Scientist: The target is a pyridoxamine 5'-phosphate oxidase N-terminal domain-containing protein from Acidobacteriota.

Target sequence: MARLPTKMKRFCDEQKLLRLAYVDRQGYPRVMPLWFVRLGEQFIVGTEASSIKWRHLRRRPKVGWVIDGGTQAEGYLGVSFWGTAEPVTDRRLHRRAFRALGMKYFGSTDHPTFLELYAQPESILIRLTPRRFFTWDYTS

Starting binder: MKYYDAKLGLEVVSVNKVGNEKSYTKSNFLVKYKNGEEVIYSFEELKEHLSEDDFFDVLYDLSQQ

Predicted structure:
């Protein structure tokens, strides 16, 4: 699989939302916007342990996700991925990824709201591993 | 050794949230040392005594209970 170009990695890091697609128990495609961080070639998203989306992902780990942006004036760009979702159960990866989310969305790992999220038993992280991707770039 | 209290130079065997406060940042924590001593720290005191990595590992471990 080709690696994501550096421009697209920077673009992804600048975006606030990832749109995750998964298949529910009844076979319907579901799509949800999520906070995320990129760590190398992988993407980490947060969810709640009791959430219905987490229960579906546990059984059906094949997923897709999109990160996109731009404006009519500047042009649109983005990337669509498909791959697999797995829970983050490694303590060091959990700490690294969750703290990266803290920096991205709170500007600090000392923010009280971030620390509460970190400590809550409902907060889990999901690792998204790309198998393939497709990019578009109309910004030039 | 599960964690290390860097200020006191003591090994920590457990950390547990105490009291009825739901907010972790406003809670107190019972710290038990390998030497048998115990102390109650506030959230901020706990943060000051542990390395950054140990502090976040404590929070993670509490979340798994």
């Amino acid at each position: 699989m080709a690696r994501l170009p550096t421009k697209m990695k920077r673009f992804c890091d600048e975006q606030k939302l990832l749109r995750l697609a998964y298949v529910d128990r009844q076979g319907y495609p579901r799509v949800m916007p999520l906070w995320f961080v990129r760590l190398g070639e992988q993407f980490i998203v947060g969810t709640e342990a009791s959430s219905i989306k987490w229960r579906h992902l546990r059984r059906r780990p094949k997923v897709g996700w999109v990160i996109d942006g731009g404006t009519q004036a500047e042009g649109y760009l983005g990337v669509s991925f498909w791959g697999t979702a797995e829970p983050v159960t490694d303590r060091r990866l959990h700490r690294r990824a969750f703290r990266a989310l803290g920096m991205k969305y709170f500007g600090s790992t000392d923010h009280p709201t971030f620390l509460e999220l970190y400590a809550q038993p409902e907060s889990i992280l999901i690792r998204l591993t790309p198998r393939r991707f497709f990019t578009w770039d109309y910004t030039s | 050794m599960k964690y290390y209290d860097a200020k006191l130079g003591l090994e920590v065997v457990s950390v547990n949230k105490v009291g009825n406060e739901k907010s972790y940042t406003k809670s107190n924590f019972l710290v038990k040392y390998k030497n048998g001593e115990e102390v109650i720290y506030s959230f901020e005191e706990l943060k000051e005594h542990l390395s950054e990595d140990d502090f976040f590992d404590v929070l993670y471990d509490l979340s798994q209970q």

All structures and outcomes here are model predictions, untested by experiment.

The first design makes D53Q and D57Q in the binder's second helix. Both aspartates form salt bridges with the target's Arg95, and Asp57 also lies against Arg91. Is it predicted to bind better or worse than the starting sequence?

Colleague: Far worse, by prediction, with no reliable binding arrangement. Glutamine can hydrogen-bond but has no charge, so this arginine-rich target helix probably needs acidic partners.

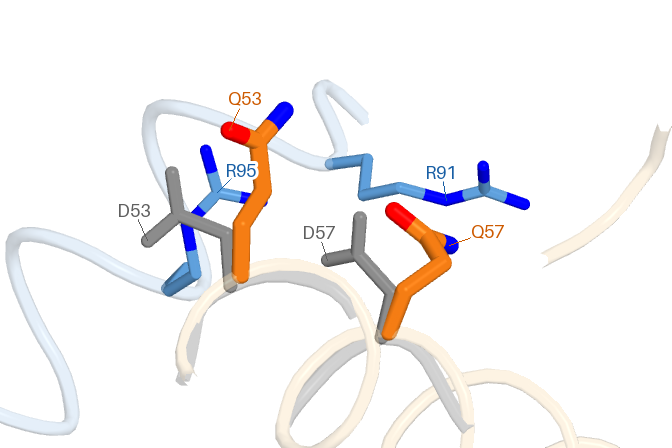
D53Q and D57Q, overlaid on the earlier pose near Arg91 and Arg95, with old side chains gray, new ones orange and target residues blue. In every panel, a dashed line is a polar contact in that particular model; the text follows the consensus of the predictions, so the two can differ.

Scientist: Further along that binder helix come Y60N and D61S. Tyr60 rests on the target's Arg91 and His94, and Asp61 pairs with Arg91. Is the predicted result a stronger binder or a weaker one?

Colleague: A much weaker one is predicted, and its placement is uncertain. Losing a broad ring and a negative charge together probably leaves Arg91 poorly matched.

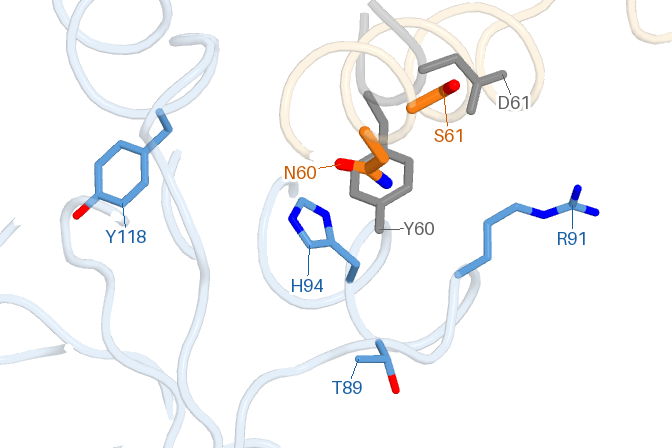
Y60N and D61S near the target's Thr89, Arg91 and His94.

Scientist: Is combining D57Q with D61S harmful or helpful? These aspartates bridge to the target's Arg95 and Arg91, respectively.

Colleague: Very harmful, apparently: the model cannot settle on a complex. Tyr60 is intact here, which suggests the acids matter in their own right, though their individual shares are unknown.

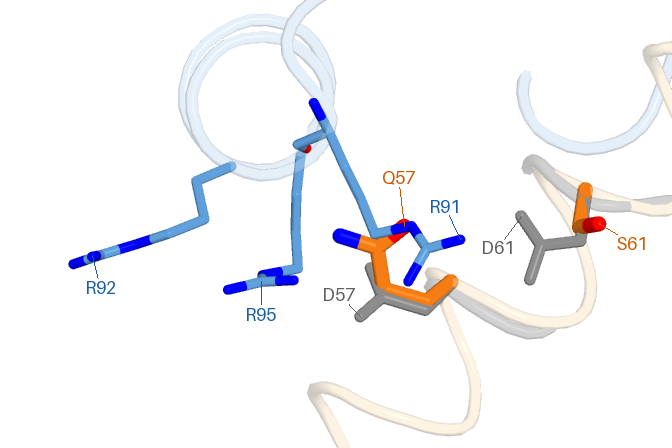
D57Q and D61S, overlaid on the earlier pose near the target's Arg91 and Arg95.

Scientist: I wonder whether Y24K with F56I weakens predicted binding. Tyr24, in a binder loop, touches the target's Ala119, while Phe56, in the second helix, lies against Arg95, Arg99 and Thr109.

Colleague: Not weaker, just about equivalent in the prediction, so the parent sequence, our best so far, stays. Lys24 leans on the target's Gln120, and Ile56 meets Arg95, Phe98 and Arg99. Both may be tolerated, or a gain may offset a loss.

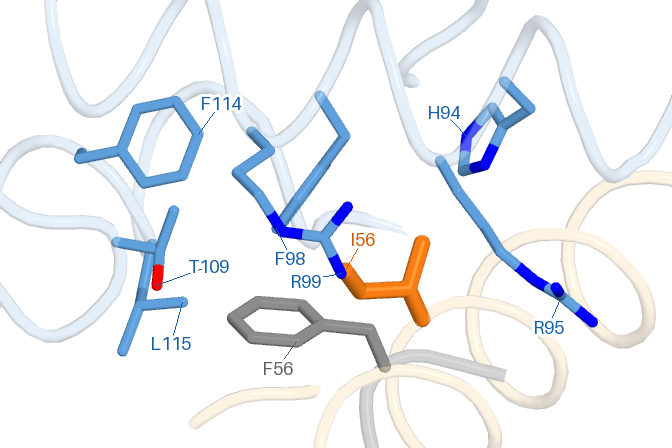
F56I near the target's Arg95, Phe98, Arg99 and Thr109.

Scientist: Would Y24N alone, replacing the ring on the target's Ala119, be expected to bind better or worse than the parent sequence?

Colleague: Worse, the model says, with no dependable pose. Short, polar asparagine probably offers less packing surface than a ring or lysine's long carbon chain.

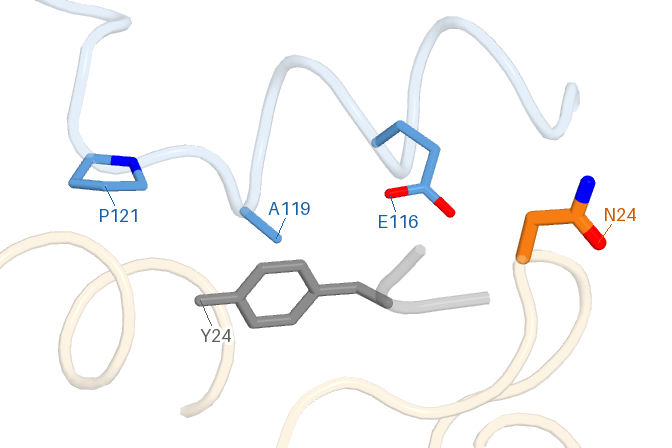
Y24N, overlaid on the earlier pose near the target's Ala119 and Pro121.

Scientist: Take E52Q and D53W in the second helix, where Glu52 pairs with the target's Arg99 and Asp53 with Arg95. Is that modelled as a stronger binder or a weaker one?

Colleague: Far weaker, by prediction, and without a clear docking position. Lost charge pairing is a likely cause, although tryptophan's bulk could contribute.

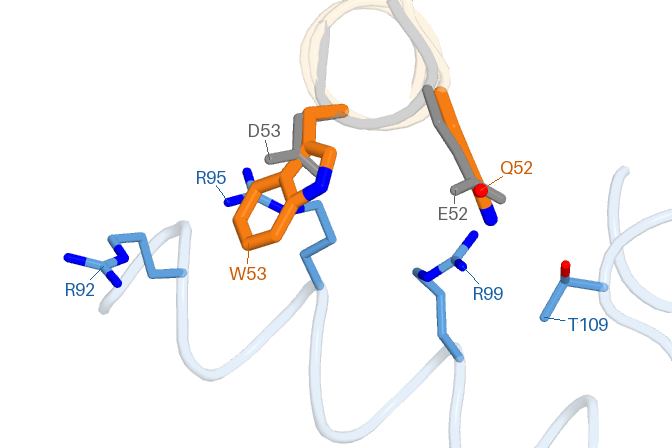
E52Q and D53W, overlaid on the earlier pose near the target's Arg95 and Arg99.

Scientist: Leu59, on the same helix, sits against the target's Ala119. Is L59R harmful or helpful?

Colleague: Harmful, apparently, and the predicted placement becomes unreliable. A positive charge probably fits poorly on a nonpolar spot that suits leucine.

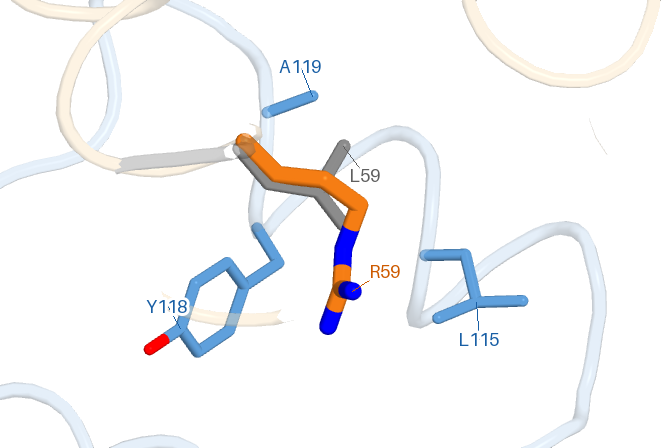
L59R, overlaid on the earlier pose near the target's Leu115, Tyr118 and Ala119.

Scientist: Might K47D with F56Y weaken computed binding? Lys47, in the binder's first helix, pairs with the target's Asp110, and Phe56 contacts Arg95, Arg99 and Thr109.

Colleague: Yes, predicted binding is much weaker, with no trustworthy pose. Aspartate could repel Asp110, and tyrosine's hydroxyl may be hard to accommodate. Either could be responsible.

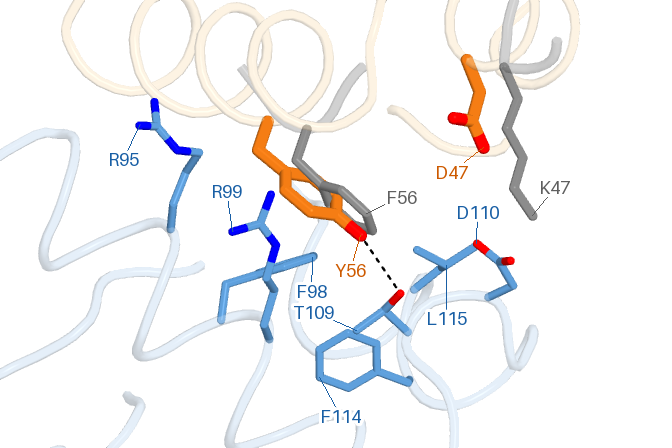
K47D and F56Y near the target's Phe98, Arg99 and Asp110.

Scientist: Next are F43W and E52Y. Phe43, in the first helix, covers the target's Leu115, and Glu52 bridges to Arg99. Is the prediction better or worse?

Colleague: Far worse in the model, which finds no convincing arrangement. The larger ring may crowd Leu115, while tyrosine cannot supply the charge that complements Arg99.

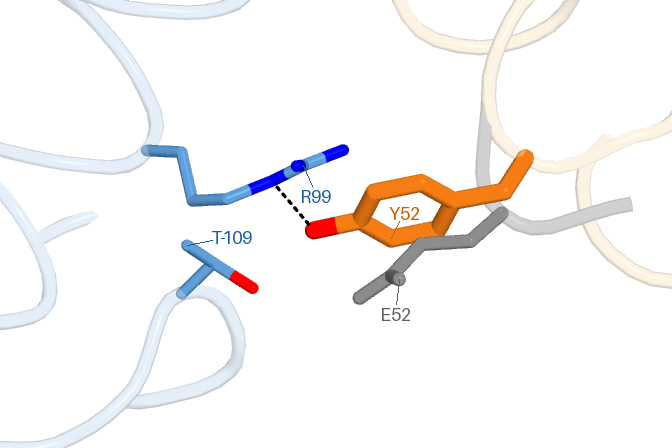
E52Y near the target's Arg99 and Thr109.

Scientist: What about S23R and S63K? Ser23, in the loop, hydrogen-bonds to the target's Glu116, and Ser63, late in the second helix, only grazes Gln120 and Pro121. Is predicted binding stronger or weaker?

Colleague: Stronger, by prediction, and this becomes the parent sequence. Arg23 forms a salt bridge with Glu116 and lies against Gln120, while Lys63 hydrogen-bonds to the target backbone at Tyr118 and Ser123. The binder's Tyr24 backbone and Thr25 also gain hydrogen bonds to Gln120. Longer, positive side chains seem to reach partners serine cannot, though neither substitution can be credited alone.

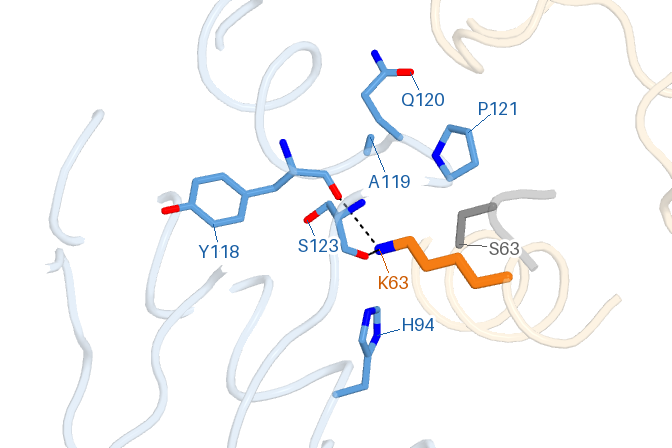
S63K near the target's Tyr118, Gln120, Pro121 and Ser123.

Scientist: In this parent sequence, Leu59 touches the target's Phe98 as well as Ala119. Is L59K harmful or helpful?

Colleague: Harmful, the prediction suggests. Lys59 keeps Ala119 but loses Phe98. Despite some new contacts elsewhere, the binder's Tyr24 and Phe43 leave Ala119, and Lys47 loses its bridge to Asp110. As with arginine, charge seems ill-suited to this hydrophobic patch.

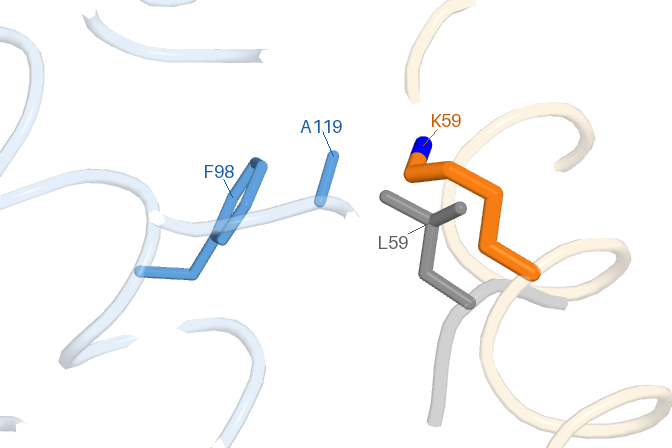
L59K near the target's Phe98 and Ala119.

Scientist: Could you tell me whether R23I with E52N weakens modelled binding? Arg23 engages the target's Glu116 and Gln120, while Glu52 pairs with Arg99 and hydrogen-bonds to Thr109.

Colleague: Yes, it is predicted to be weaker. Ile23 only brushes Gln120, Asn52 scarcely reaches Arg99, and the binder's Thr25 loses its hydrogen bond to Glu116. Giving up charge pairing at both sites probably explains it.

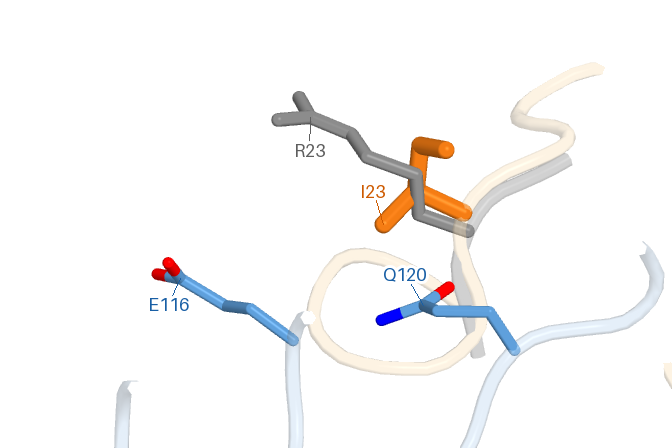
R23I near the target's Glu116 and Gln120.

Scientist: Now Y24F with F56I. Tyr24 lies along the target's Ala119, Gln120 and Pro121, and Phe56 contacts Arg95, Phe98, Arg99 and Thr109. Is it predicted to fare better or worse than the parent sequence?

Colleague: Better, as modelled, so both are carried forward. Phe24 preserves tyrosine's contacts, including the backbone hydrogen bond to Gln120. Ile56 touches just Arg95 and Phe98. The binder's Lys47 gains contact with Leu115, while Asp53 loses its bridge to Arg95. A compact residue at 56 may seat the helix better, but the contacts don't clearly explain the gain or assign it to either substitution.

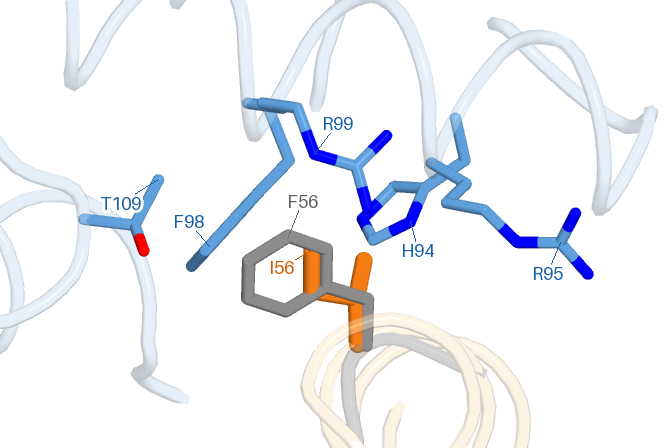
F56I near the target's Arg95, Phe98, Arg99 and Thr109.

Scientist: With Ile56 against the target's Arg95 and Phe98, is I56W predicted to give a stronger binder or a weaker one?

Colleague: A far weaker one is expected. Trp56 additionally reaches the target's Phe114, Tyr118 and Ala119, and Asp53 regains its bridge to Arg95. But the binder's Leu59 loses Phe98, and Lys63 loses its bond to the Tyr118 backbone. The big ring probably displaces its neighbors, so touching more need not mean fitting better.

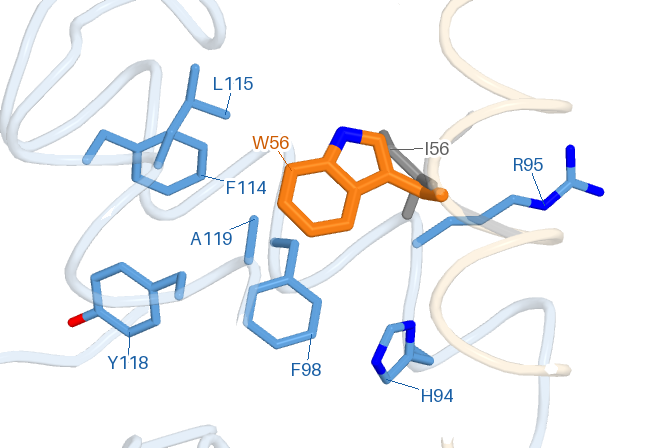
I56W near the target's Arg95, Phe98, Phe114, Tyr118 and Ala119.

Scientist: Tyr60 hydrogen-bonds to the backbone of the target's Thr89 and rests against Thr89, Asp90, Arg91 and His94. Is Y60W harmful or helpful?

Colleague: Helpful, apparently, and this prediction makes it the new parent sequence. Trp60 gives up the hydrogen bond and Asp90, keeps packing against Thr89, Arg91 and His94, and reaches Val88. This site seems to have room for a broader ring, whose extra nonpolar contact may outweigh the lost bond.

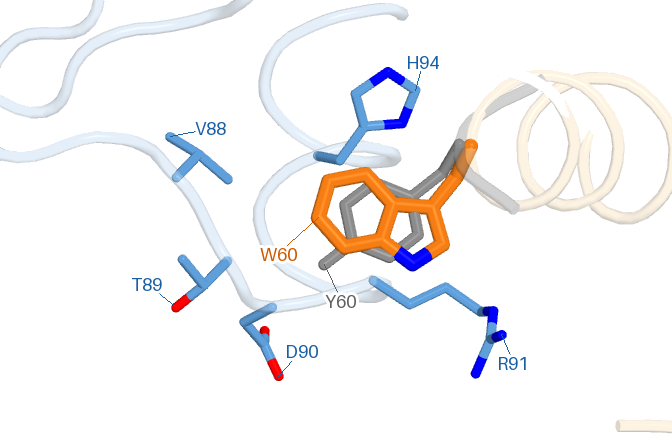
Y60W near the target's Val88, Thr89, Arg91 and His94.

Scientist: I wonder if R23K with F24Y is expected to make a weaker binder. Arg23 engages the target's Glu116 and Gln120, and Phe24 spans Ala119, Gln120 and Pro121.

Colleague: Not weaker, roughly equivalent by prediction, so the parent sequence stands. Lys23 keeps arginine's contacts, and Tyr24 retains Gln120 and Pro121 while losing Ala119. Preserving a positive charge and an aromatic ring seems sufficient.

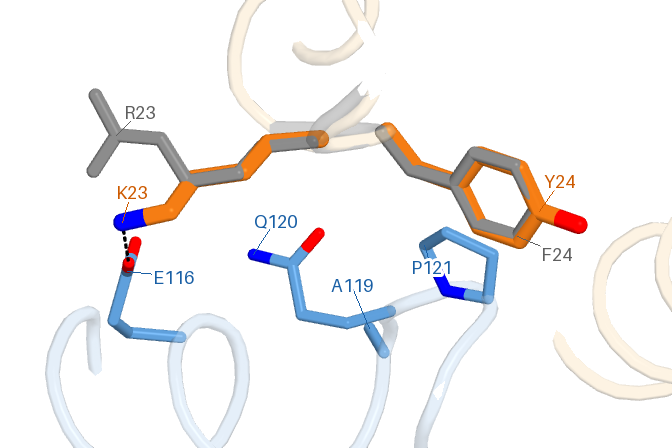
R23K and F24Y near the target's Glu116, Ala119, Gln120 and Pro121.

Scientist: Is E52Y with D53E predicted to bind better or worse? Both current acids pair with the target's Arg99. Glu52 also hydrogen-bonds to Thr109, and Asp53 lies against Arg95.

Colleague: Far worse, according to the model. Tyr52 lies against Arg99 and Thr109 and keeps the hydrogen bond, but the salt bridge is gone. Glu53 retains aspartate's contacts. That points toward the lost charge at 52, although the longer side chain at 53 may also cost something.

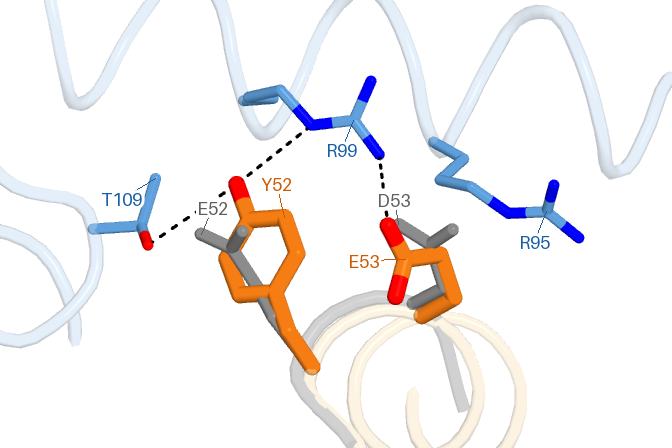
E52Y and D53E near the target's Arg95, Arg99 and Thr109.

Scientist: Met1, at the binder's N-terminus, touches the target's Arg91. Does M1G make computed binding stronger or weaker?

Colleague: Neither; it is predicted to bind about equally, and Met1 stays. Gly1 makes no lasting contact with the target, which suggests methionine's contribution is small.

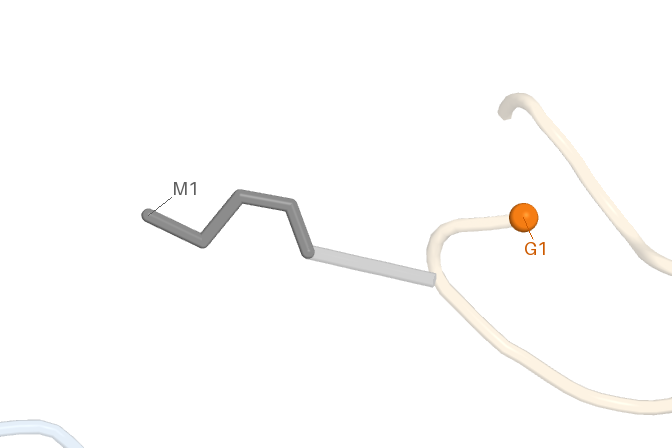
M1G, with the old binder overlaid on the new pose and no target residue near enough to draw.

Scientist: Which design is best overall?

Colleague: The one carrying S23R, Y24F, F56I, Y60W and S63K. It is predicted to bind far better than the starting sequence, with a confidently modelled interface.

Best sequence: MKYYDAKLGLEVVSVNKVGNEKRFTKSNFLVKYKNGEEVIYSFEELKEHLSEDDFIDVLWDLKQQ

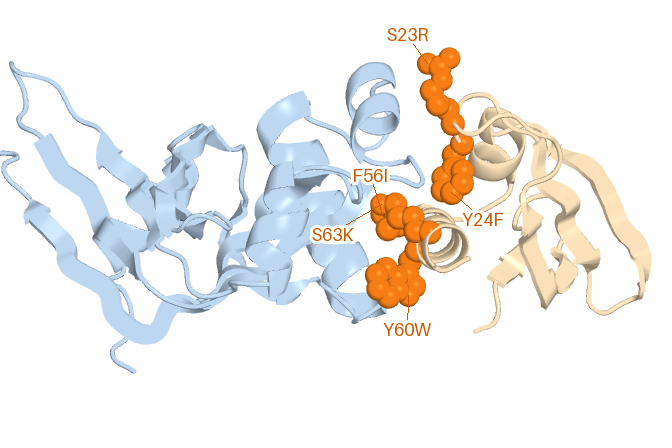
The final complex, with the target pale blue, the binder pale orange and side chains that differ from the start as orange spheres.

Scientist: What does this target want from a binder?

Colleague: The predictions favor acids at binder positions 52, 53, 57 and 61, facing the target's Arg91, Arg95 and Arg99. They favor positive side chains at 23 for Glu116, at 47 for Asp110, and at 63 for the backbone around Tyr118. That evidence comes from paired substitutions, so individual contributions are uncertain.

For packing, they favor compact isoleucine at binder position 56 and leucine at 59 against the target's Phe98, phenylalanine at 43 over Leu115, an aromatic ring at 24 along Gln120 and Pro121, and tryptophan at 60 reaching Val88. They argue against neutralizing the acids, reversing the charge at 47, or placing asparagine at 24, a positive charge at 59, or tryptophan at 56.